The binder, an antibody Fv, covers a patch of helices, strands and loops where hydrophobic side chains lie among aspartates. This surface belongs to a polymerase beta nucleotidyltransferase domain-containing protein from Azospirillum, possibly shown as a single domain. Structures and binding effects here come from prediction, so they are presumably sensible guesses, but none is a measurement.

Target: MDTAPQTRAAIAAFRQGAEAVFGSRLESILLFGSRSRDDYTDESDLDLAVILKDEPADPLEEADRVMDIAFVPTMEAGRIVQPFVWSARTLRTSQHPLIRTVREQGVPV

Starting design: VH: EVQLVESGGGLVQPGGSLRLSCAASGFTISRYTIHWVRQAPGKGLEWVAGIADAYDVTYYADSVKGRFTISADTSKNTAYLQMNSLRAEDTAVYYCARMPGAPYLGRFYWGQGTLVTVSS VL: DIQMTQSPSSLSASVGDRVTITCRASQDISGYLAWYQQKPGKAPKLLISWDNFLASGVPSRFSGSGSGTDFTLTISSLQPEDFATYYCQQSGSKPYTFGQGTKVEIK

Binder residues are marked HC (heavy chain) or LC (light chain) and numbered sequentially along each chain; unmarked residues are the target's. Each mutant is built on and compared with the template, the best design so far.

## Mutant 1

HC arginine 31 to histidine alters a residue that salt-bridges Asp47 and rests on Phe84 and Leu98. It comes with HC tyrosine 104 to phenylalanine, against Met67, and LC phenylalanine 53 to isoleucine, against Phe71.

Predicted binding is far weaker, with no reliable pose. Histidine, shorter and mostly uncharged, may fail to sustain the salt bridge.

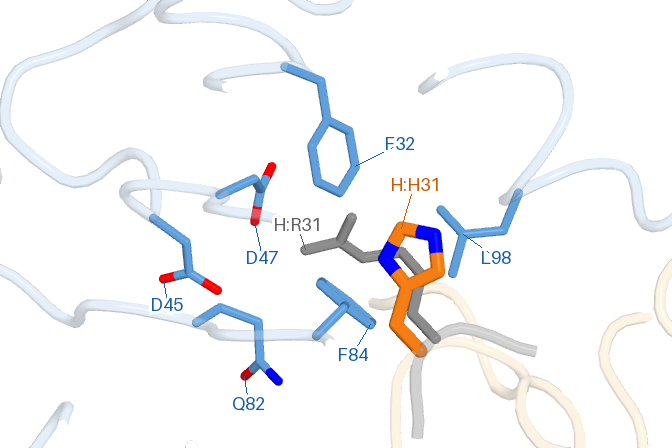
HC arginine 31 to histidine near Asp47, Phe84 and Leu98, with old side chain gray, new orange and target residues blue. In every panel, a dashed line is a polar contact in that particular model; the text goes by what most predictions agree on, which may be fewer bonds.

## Mutant 2

HC arginine 31 to tryptophan replaces Asp47's partner, and HC arginine 107 to tryptophan replaces a residue grazing Ile80.

Computed binding goes down sharply, and the placement is uncertain. Removing two positive charges plausibly suits this acidic surface poorly.

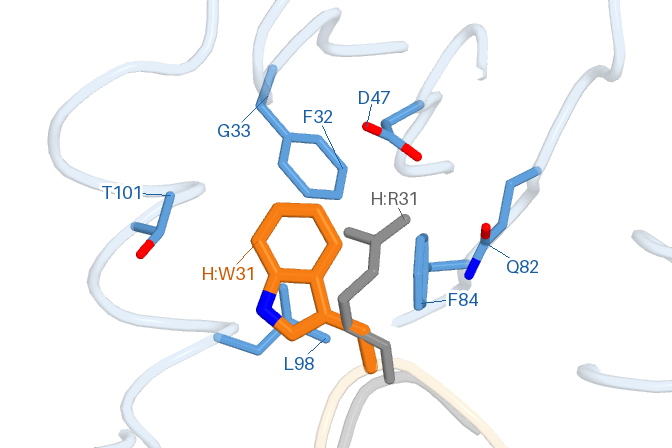
HC arginine 31 to tryptophan near Asp47, Phe84 and Leu98.

## Mutant 3

HC tyrosine 55 to leucine removes a ring that lies on Ala63, Val85 and Trp86, from a residue hydrogen-bonded to Val85's backbone. HC tyrosine 32 to leucine borders Asp45 and Gln82, while LC tyrosine 32 to glutamate replaces a hydrogen-bond partner of Asp68.

The set is predicted to be strongly deleterious and yields no trustworthy pose. Glutamate could repel Asp68.

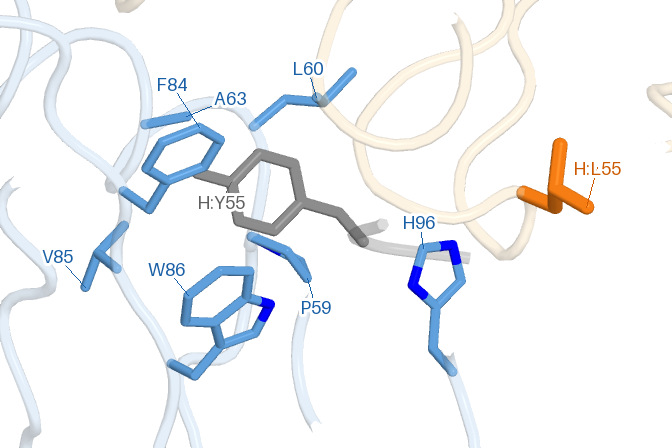
HC tyrosine 55 to leucine near Ala63, Val85 and Trp86, overlaid on the template's pose.

## Mutant 4

HC valine 57 to lysine changes a contact with Pro59 and Leu60. It joins HC tyrosine 104 to phenylalanine, at Met67, and LC phenylalanine 53 to tyrosine, at Phe71.

This is predicted to weaken binding greatly, leaving the pose unresolved. Lysine may put charge against a nonpolar patch, although the other mutations could contribute.

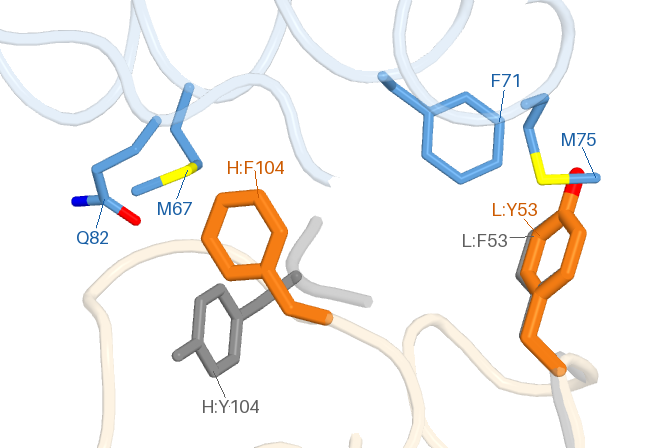
HC tyrosine 104 to phenylalanine and LC phenylalanine 53 to tyrosine near Met67 and Phe71, overlaid on the template's pose.

## Mutant 5

HC tyrosine 55 to phenylalanine removes a hydroxyl beside Val85, and HC proline 103 to tyrosine enlarges a residue touching Asp68.

Predicted binding is much weaker, and no convincing complex emerges. The lost hydroxyl or a disturbed CDR-H3 loop could be responsible.

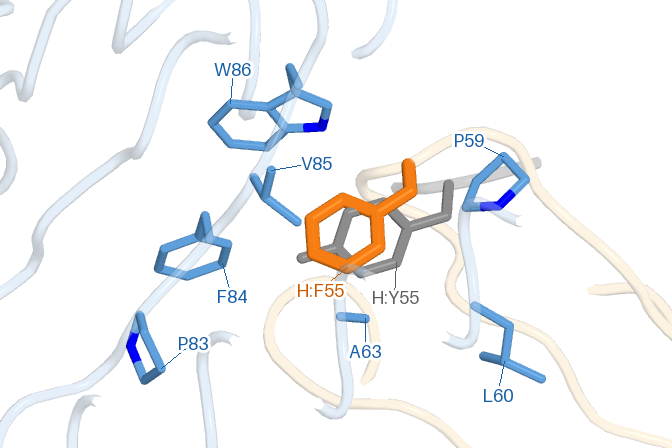
HC tyrosine 55 to phenylalanine near Ala63, Val85 and Trp86.

## Mutant 6

HC alanine 54 to tyrosine alters a residue with a backbone hydrogen bond to Trp86. HC valine 57 to leucine sits over Pro59 and Leu60, and LC lysine 94 to threonine replaces a residue that touches Leu60 and salt-bridges Asp64.

Computed binding goes down steeply, without a dependable pose. Threonine cannot form the salt bridge, which may matter.

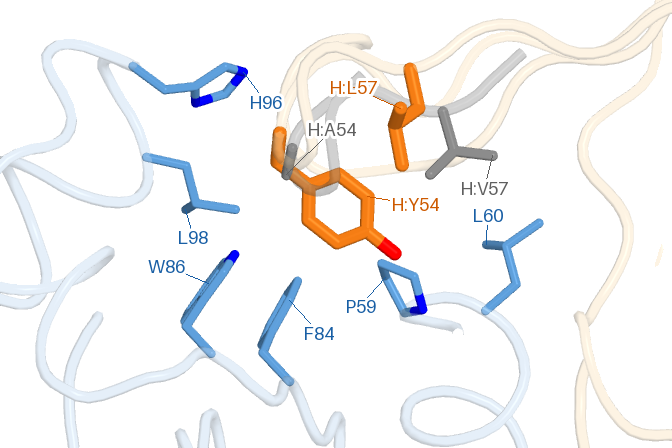
HC alanine 54 to tyrosine and valine 57 to leucine near Pro59, Leu60 and Trp86, overlaid on the template's pose.

## Mutant 7

HC serine 30 to proline lies at the edge of His96 and Leu98. HC aspartate 53 to proline and LC tyrosine 32 to glycine replace side chains hydrogen-bonded to His96 and Asp68, respectively.

The trio is predicted to be highly deleterious, and its position is unclear. Both bonds are presumably lost, and prolines may distort the loops.

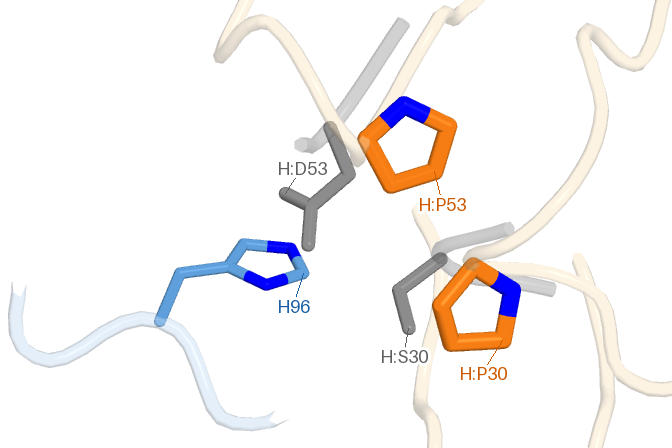
HC serine 30 to proline and aspartate 53 to proline near His96.

## Mutant 8

HC proline 103 to glutamine changes a contact with Asp68, and HC leucine 105 to asparagine changes one with Phe71 and Met75.

Predicted binding is far weaker. HC Gln103 touches Met67, which HC Tyr104 leaves, and HC Asn105 hydrogen-bonds to Thr74. This bond, and another from HC Tyr32 to Asp45, apparently cannot repay the lost hydrophobic packing.

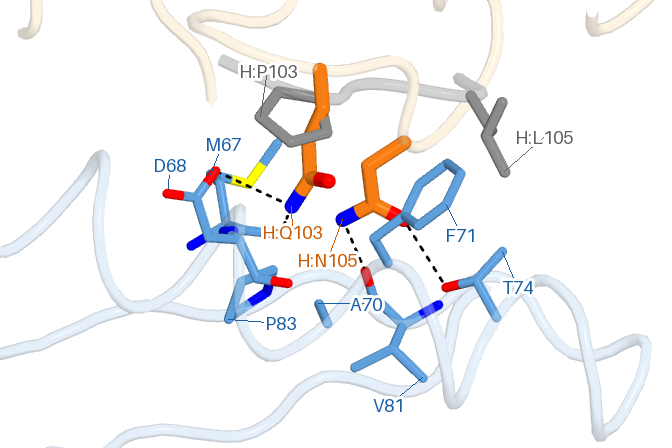
HC leucine 105 to asparagine and proline 103 to glutamine near Met67, Phe71 and Thr74.

## Mutant 9

HC leucine 105 to isoleucine reshapes the contact with Phe71 and Met75, alongside HC arginine 107 to isoleucine at the fringe of Ile80.

The pair is predicted to weaken binding. HC Ile107 settles against Ile80, but HC Ile105 keeps only Met75. Losing the Phe71 contact or the positive charge may outweigh the gain.

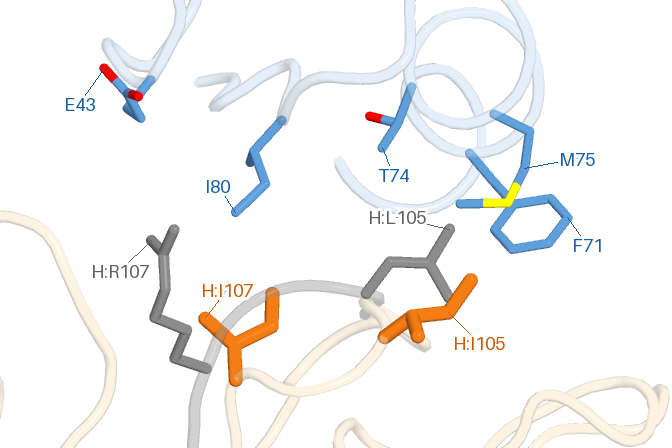
HC leucine 105 to isoleucine and arginine 107 to isoleucine near Phe71, Met75 and Ile80.

## Mutant 10

HC alanine 54 to tyrosine, beside Trp86, now accompanies HC tyrosine 59 to glutamate and LC lysine 94 to phenylalanine. The latter two positions touch Leu60, and the lysine pairs with Asp64.

Computed binding goes far down, with no credible pose. Adding an acid and removing a base near Asp64 is probably unfavorable.

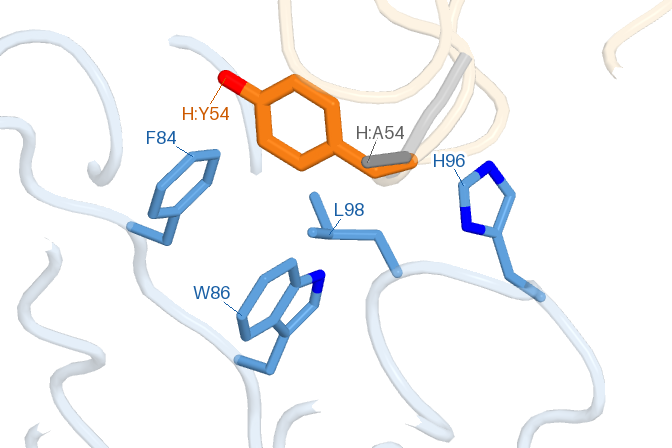
HC alanine 54 to tyrosine near Phe84, Trp86 and Leu98, overlaid on the template's pose.

## Mutant 11

HC tyrosine 59 to alanine trims a contact with Leu60. HC alanine 102 to methionine faces Asp64 and Met67, and HC glycine 106 to methionine is just within reach of Ile80.

Predicted binding is much weaker, and the docking is uncertain. Two long side chains might crowd CDR-H3 while Leu60 loses cover.

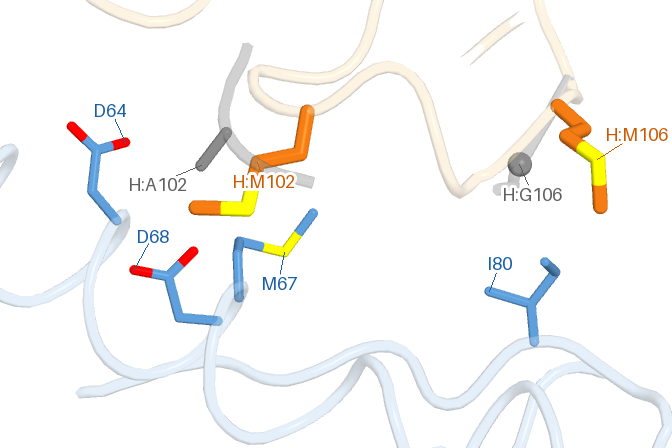
HC alanine 102 to methionine and glycine 106 to methionine near Asp64, Met67 and Ile80.

## Mutant 12

HC arginine 31 to tyrosine replaces Asp47's salt-bridge partner. HC tyrosine 55 to leucine lies over Ala63, Val85 and Trp86, and LC phenylalanine 53 to methionine over Phe71.

The combination is predicted to be deleterious. HC Tyr31 packs against Phe32, Asp47 and Leu98 and makes a backbone hydrogen bond with Gln82. HC Leu55 touches Phe84 and Trp86, and LC Met53 reaches Met75. The new packing seems not to replace the salt bridge and the Val85 bond.

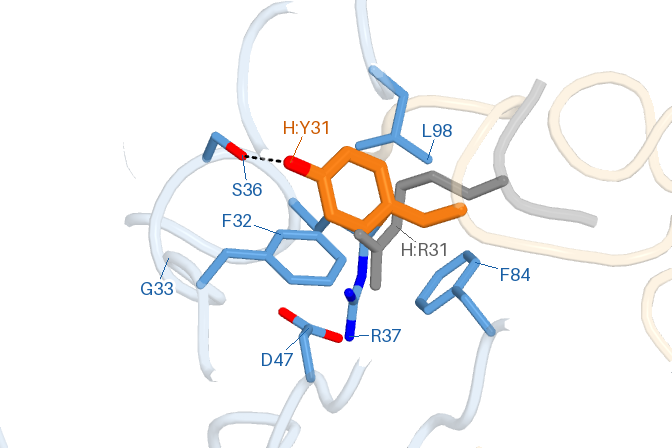
HC arginine 31 to tyrosine near Phe32, Asp47 and Leu98.

## Mutant 13

HC alanine 102 to serine adds a hydroxyl against Asp64 and Met67. With it come HC valine 57 to leucine, at Pro59 and Leu60, and LC lysine 94 to threonine, at Leu60 and Asp64.

Computed binding goes down heavily, with no settled pose. The last two mutations also occur in mutant 6, casting suspicion on them without separating their effects.

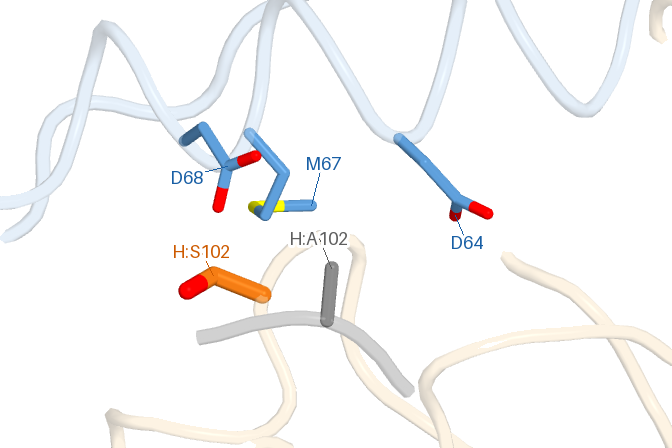
HC alanine 102 to serine near Asp64, Met67 and Asp68, overlaid on the template's pose.

## Mutant 14

HC proline 103 to isoleucine changes the residue against Asp68, and LC lysine 94 to arginine changes the one against Leu60 and Asp64.

The pair is predicted to strengthen binding and becomes the template. HC Ile103 spans Met67, Asp68 and Phe71, while LC Arg94 preserves the packing and salt bridge. Wider hydrophobic coverage with the charge retained is a likely explanation, though neither mutation is tried alone.

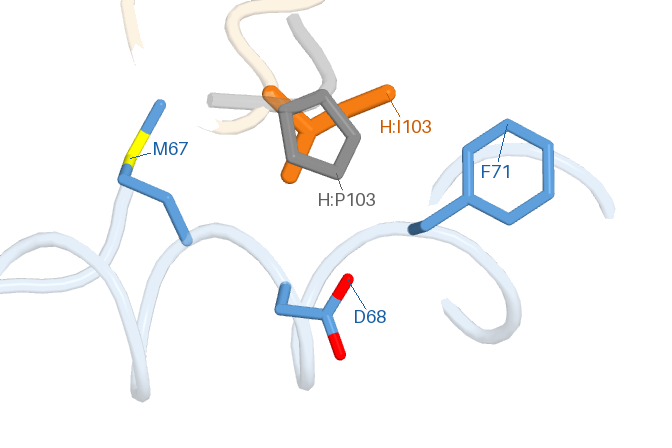
HC proline 103 to isoleucine near Met67, Asp68 and Phe71.

## Mutant 15

HC tyrosine 104 to lysine alters a Met67 contact, while LC tyrosine 96 to asparagine alters a residue with no lasting target contact.

The change is predicted to be neutral, so the template stands. HC Lys104 touches Asp64 and Met67 and salt-bridges Asp68. However, the pose shifts, taking HC Arg31 off Phe84 and HC Tyr59 off Leu60. Gains and losses seem to cancel.

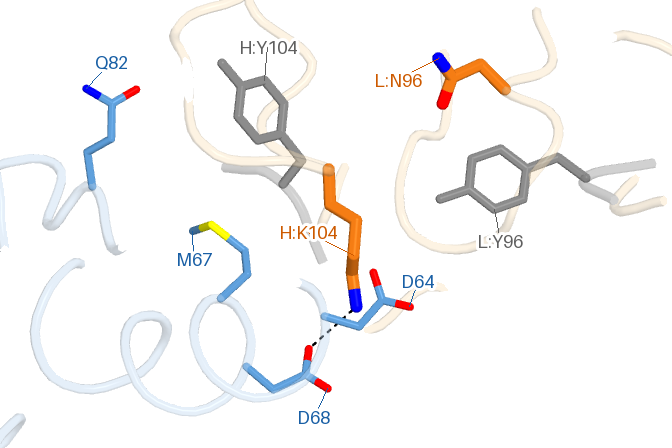
HC tyrosine 104 to lysine and LC tyrosine 96 to asparagine near Asp64, Met67 and Asp68.

## Mutant 16

HC tyrosine 55 to glutamate, HC tyrosine 59 to glycine and LC phenylalanine 53 to methionine remove rings that contact Ala63, Val85 and Trp86, then Leu60, then Phe71.

Predicted binding is far weaker. In a shifted pose, HC Glu55 keeps Ala63 and the Val85 bond but loses Trp86, HC Gly59 only skims Leu60, and LC Met53 holds no stable contact. Lost aromatic packing is the probable cost.

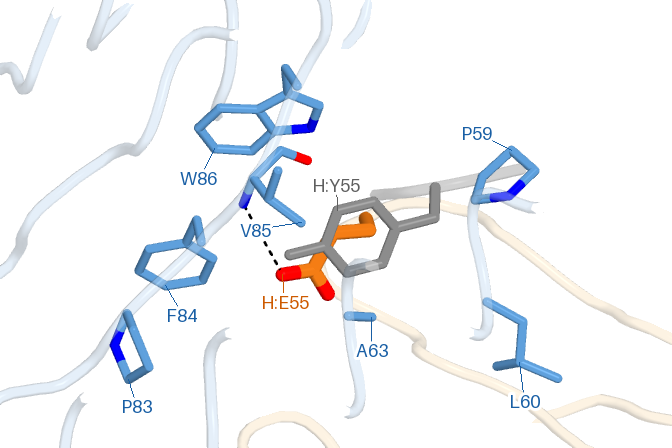
HC tyrosine 55 to glutamate near Ala63, Val85 and Trp86.

## Mutant 17

HC serine 30 to phenylalanine enlarges a residue brushing His96 and Leu98. It comes with HC proline 100 to glutamine, which starts without a steady contact, and LC phenylalanine 53 to arginine, at Phe71.

Computed binding goes up, and all three mutations enter the template. HC Phe30 covers His96, Pro97 and Leu98, HC Gln100 grazes Ile80, and LC Arg53 lies against Met75. The new ring may bury enough surface to offset CDR-H3 contacts lost at Asp64 and Asp68.

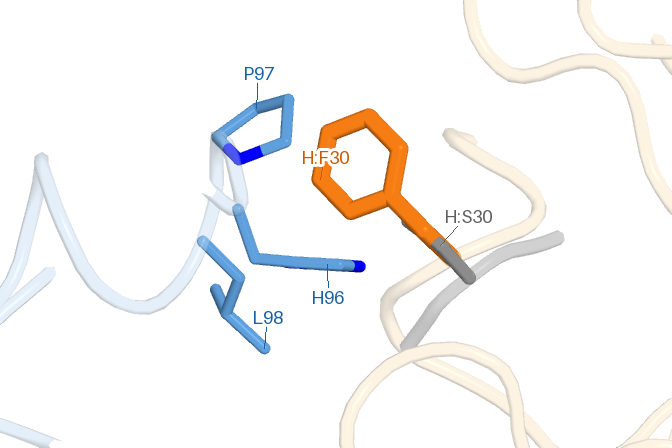
HC serine 30 to phenylalanine near His96, Pro97 and Leu98.

## Mutant 18

HC tyrosine 32 to threonine trims a residue skirting Asp45 and Gln82. HC alanine 54 to histidine sits at the backbone bond to Trp86, and HC glycine 101 to histidine lies just beside Gln82.

This set is predicted to be beneficial and is carried forward. HC His54 keeps the Trp86 bond and adds Phe84 and Leu98. HC His101 packs against Asp64 and Met67 and hydrogen-bonds to Asp68, while HC Thr32 makes no persistent contact. The compact, polar rings plausibly fill space that small residues left empty.

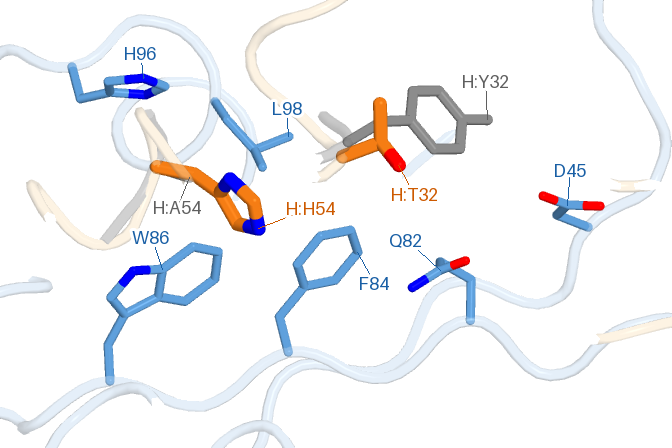
HC alanine 54 to histidine and tyrosine 32 to threonine near Asp45, Phe84, Trp86 and Leu98.

## What the target wants

The best design is mutant 18, which includes the mutations of mutants 14 and 17. Its interface is confidently modelled, and its predicted binding is far stronger than the starting design's.

Final design: VH: EVQLVESGGGLVQPGGSLRLSCAASGFTIFRTTIHWVRQAPGKGLEWVAGIADHYDVTYYADSVKGRFTISADTSKNTAYLQMNSLRAEDTAVYYCARMQHAIYLGRFYWGQGTLVTVSS VL: DIQMTQSPSSLSASVGDRVTITCRASQDISGYLAWYQQKPGKAPKLLISWDNRLASGVPSRFSGSGSGTDFTLTISSLQPEDFATYYCQQSGSRPYTFGQGTKVEIK

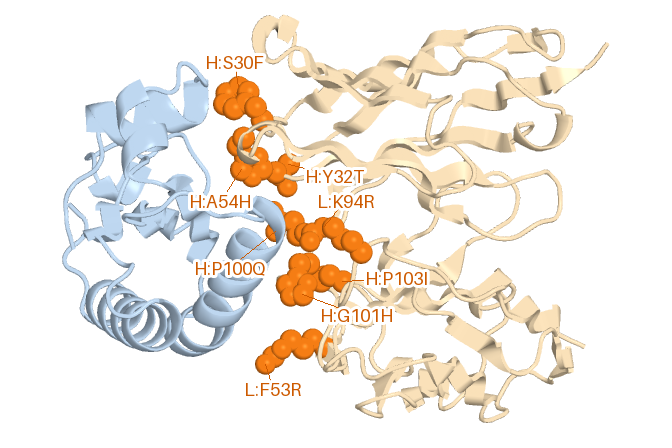
The final complex, with target pale blue, binder pale orange and side chains that differ from the start as orange spheres.

The predictions favor positive charges opposite the aspartates: HC Arg31 at Asp47, LC Arg94 at Asp64 and, in the final pose, HC Arg107 at Asp45. They also favor hydrogen-bonding side chains, with HC His101 and LC Tyr32 at Asp68 and HC Asp53 at His96.

On the hydrophobic patches they favor rings. HC Phe30 and HC His54 share Leu98, HC Tyr55 covers Val85 and Trp86, HC Tyr104 meets Met67, and LC Trp50 meets Phe71. HC Val57 and HC Tyr59 cover Leu60. HC Ile103 is retained but is no longer among the final contacts.

The predictions disfavor removing those positive charges, adding acids near the aspartates, and replacing HC Tyr55, HC Val57, HC Tyr59 or HC Leu105. Every mutant carries several mutations, so these preferences remain inferences from combinations.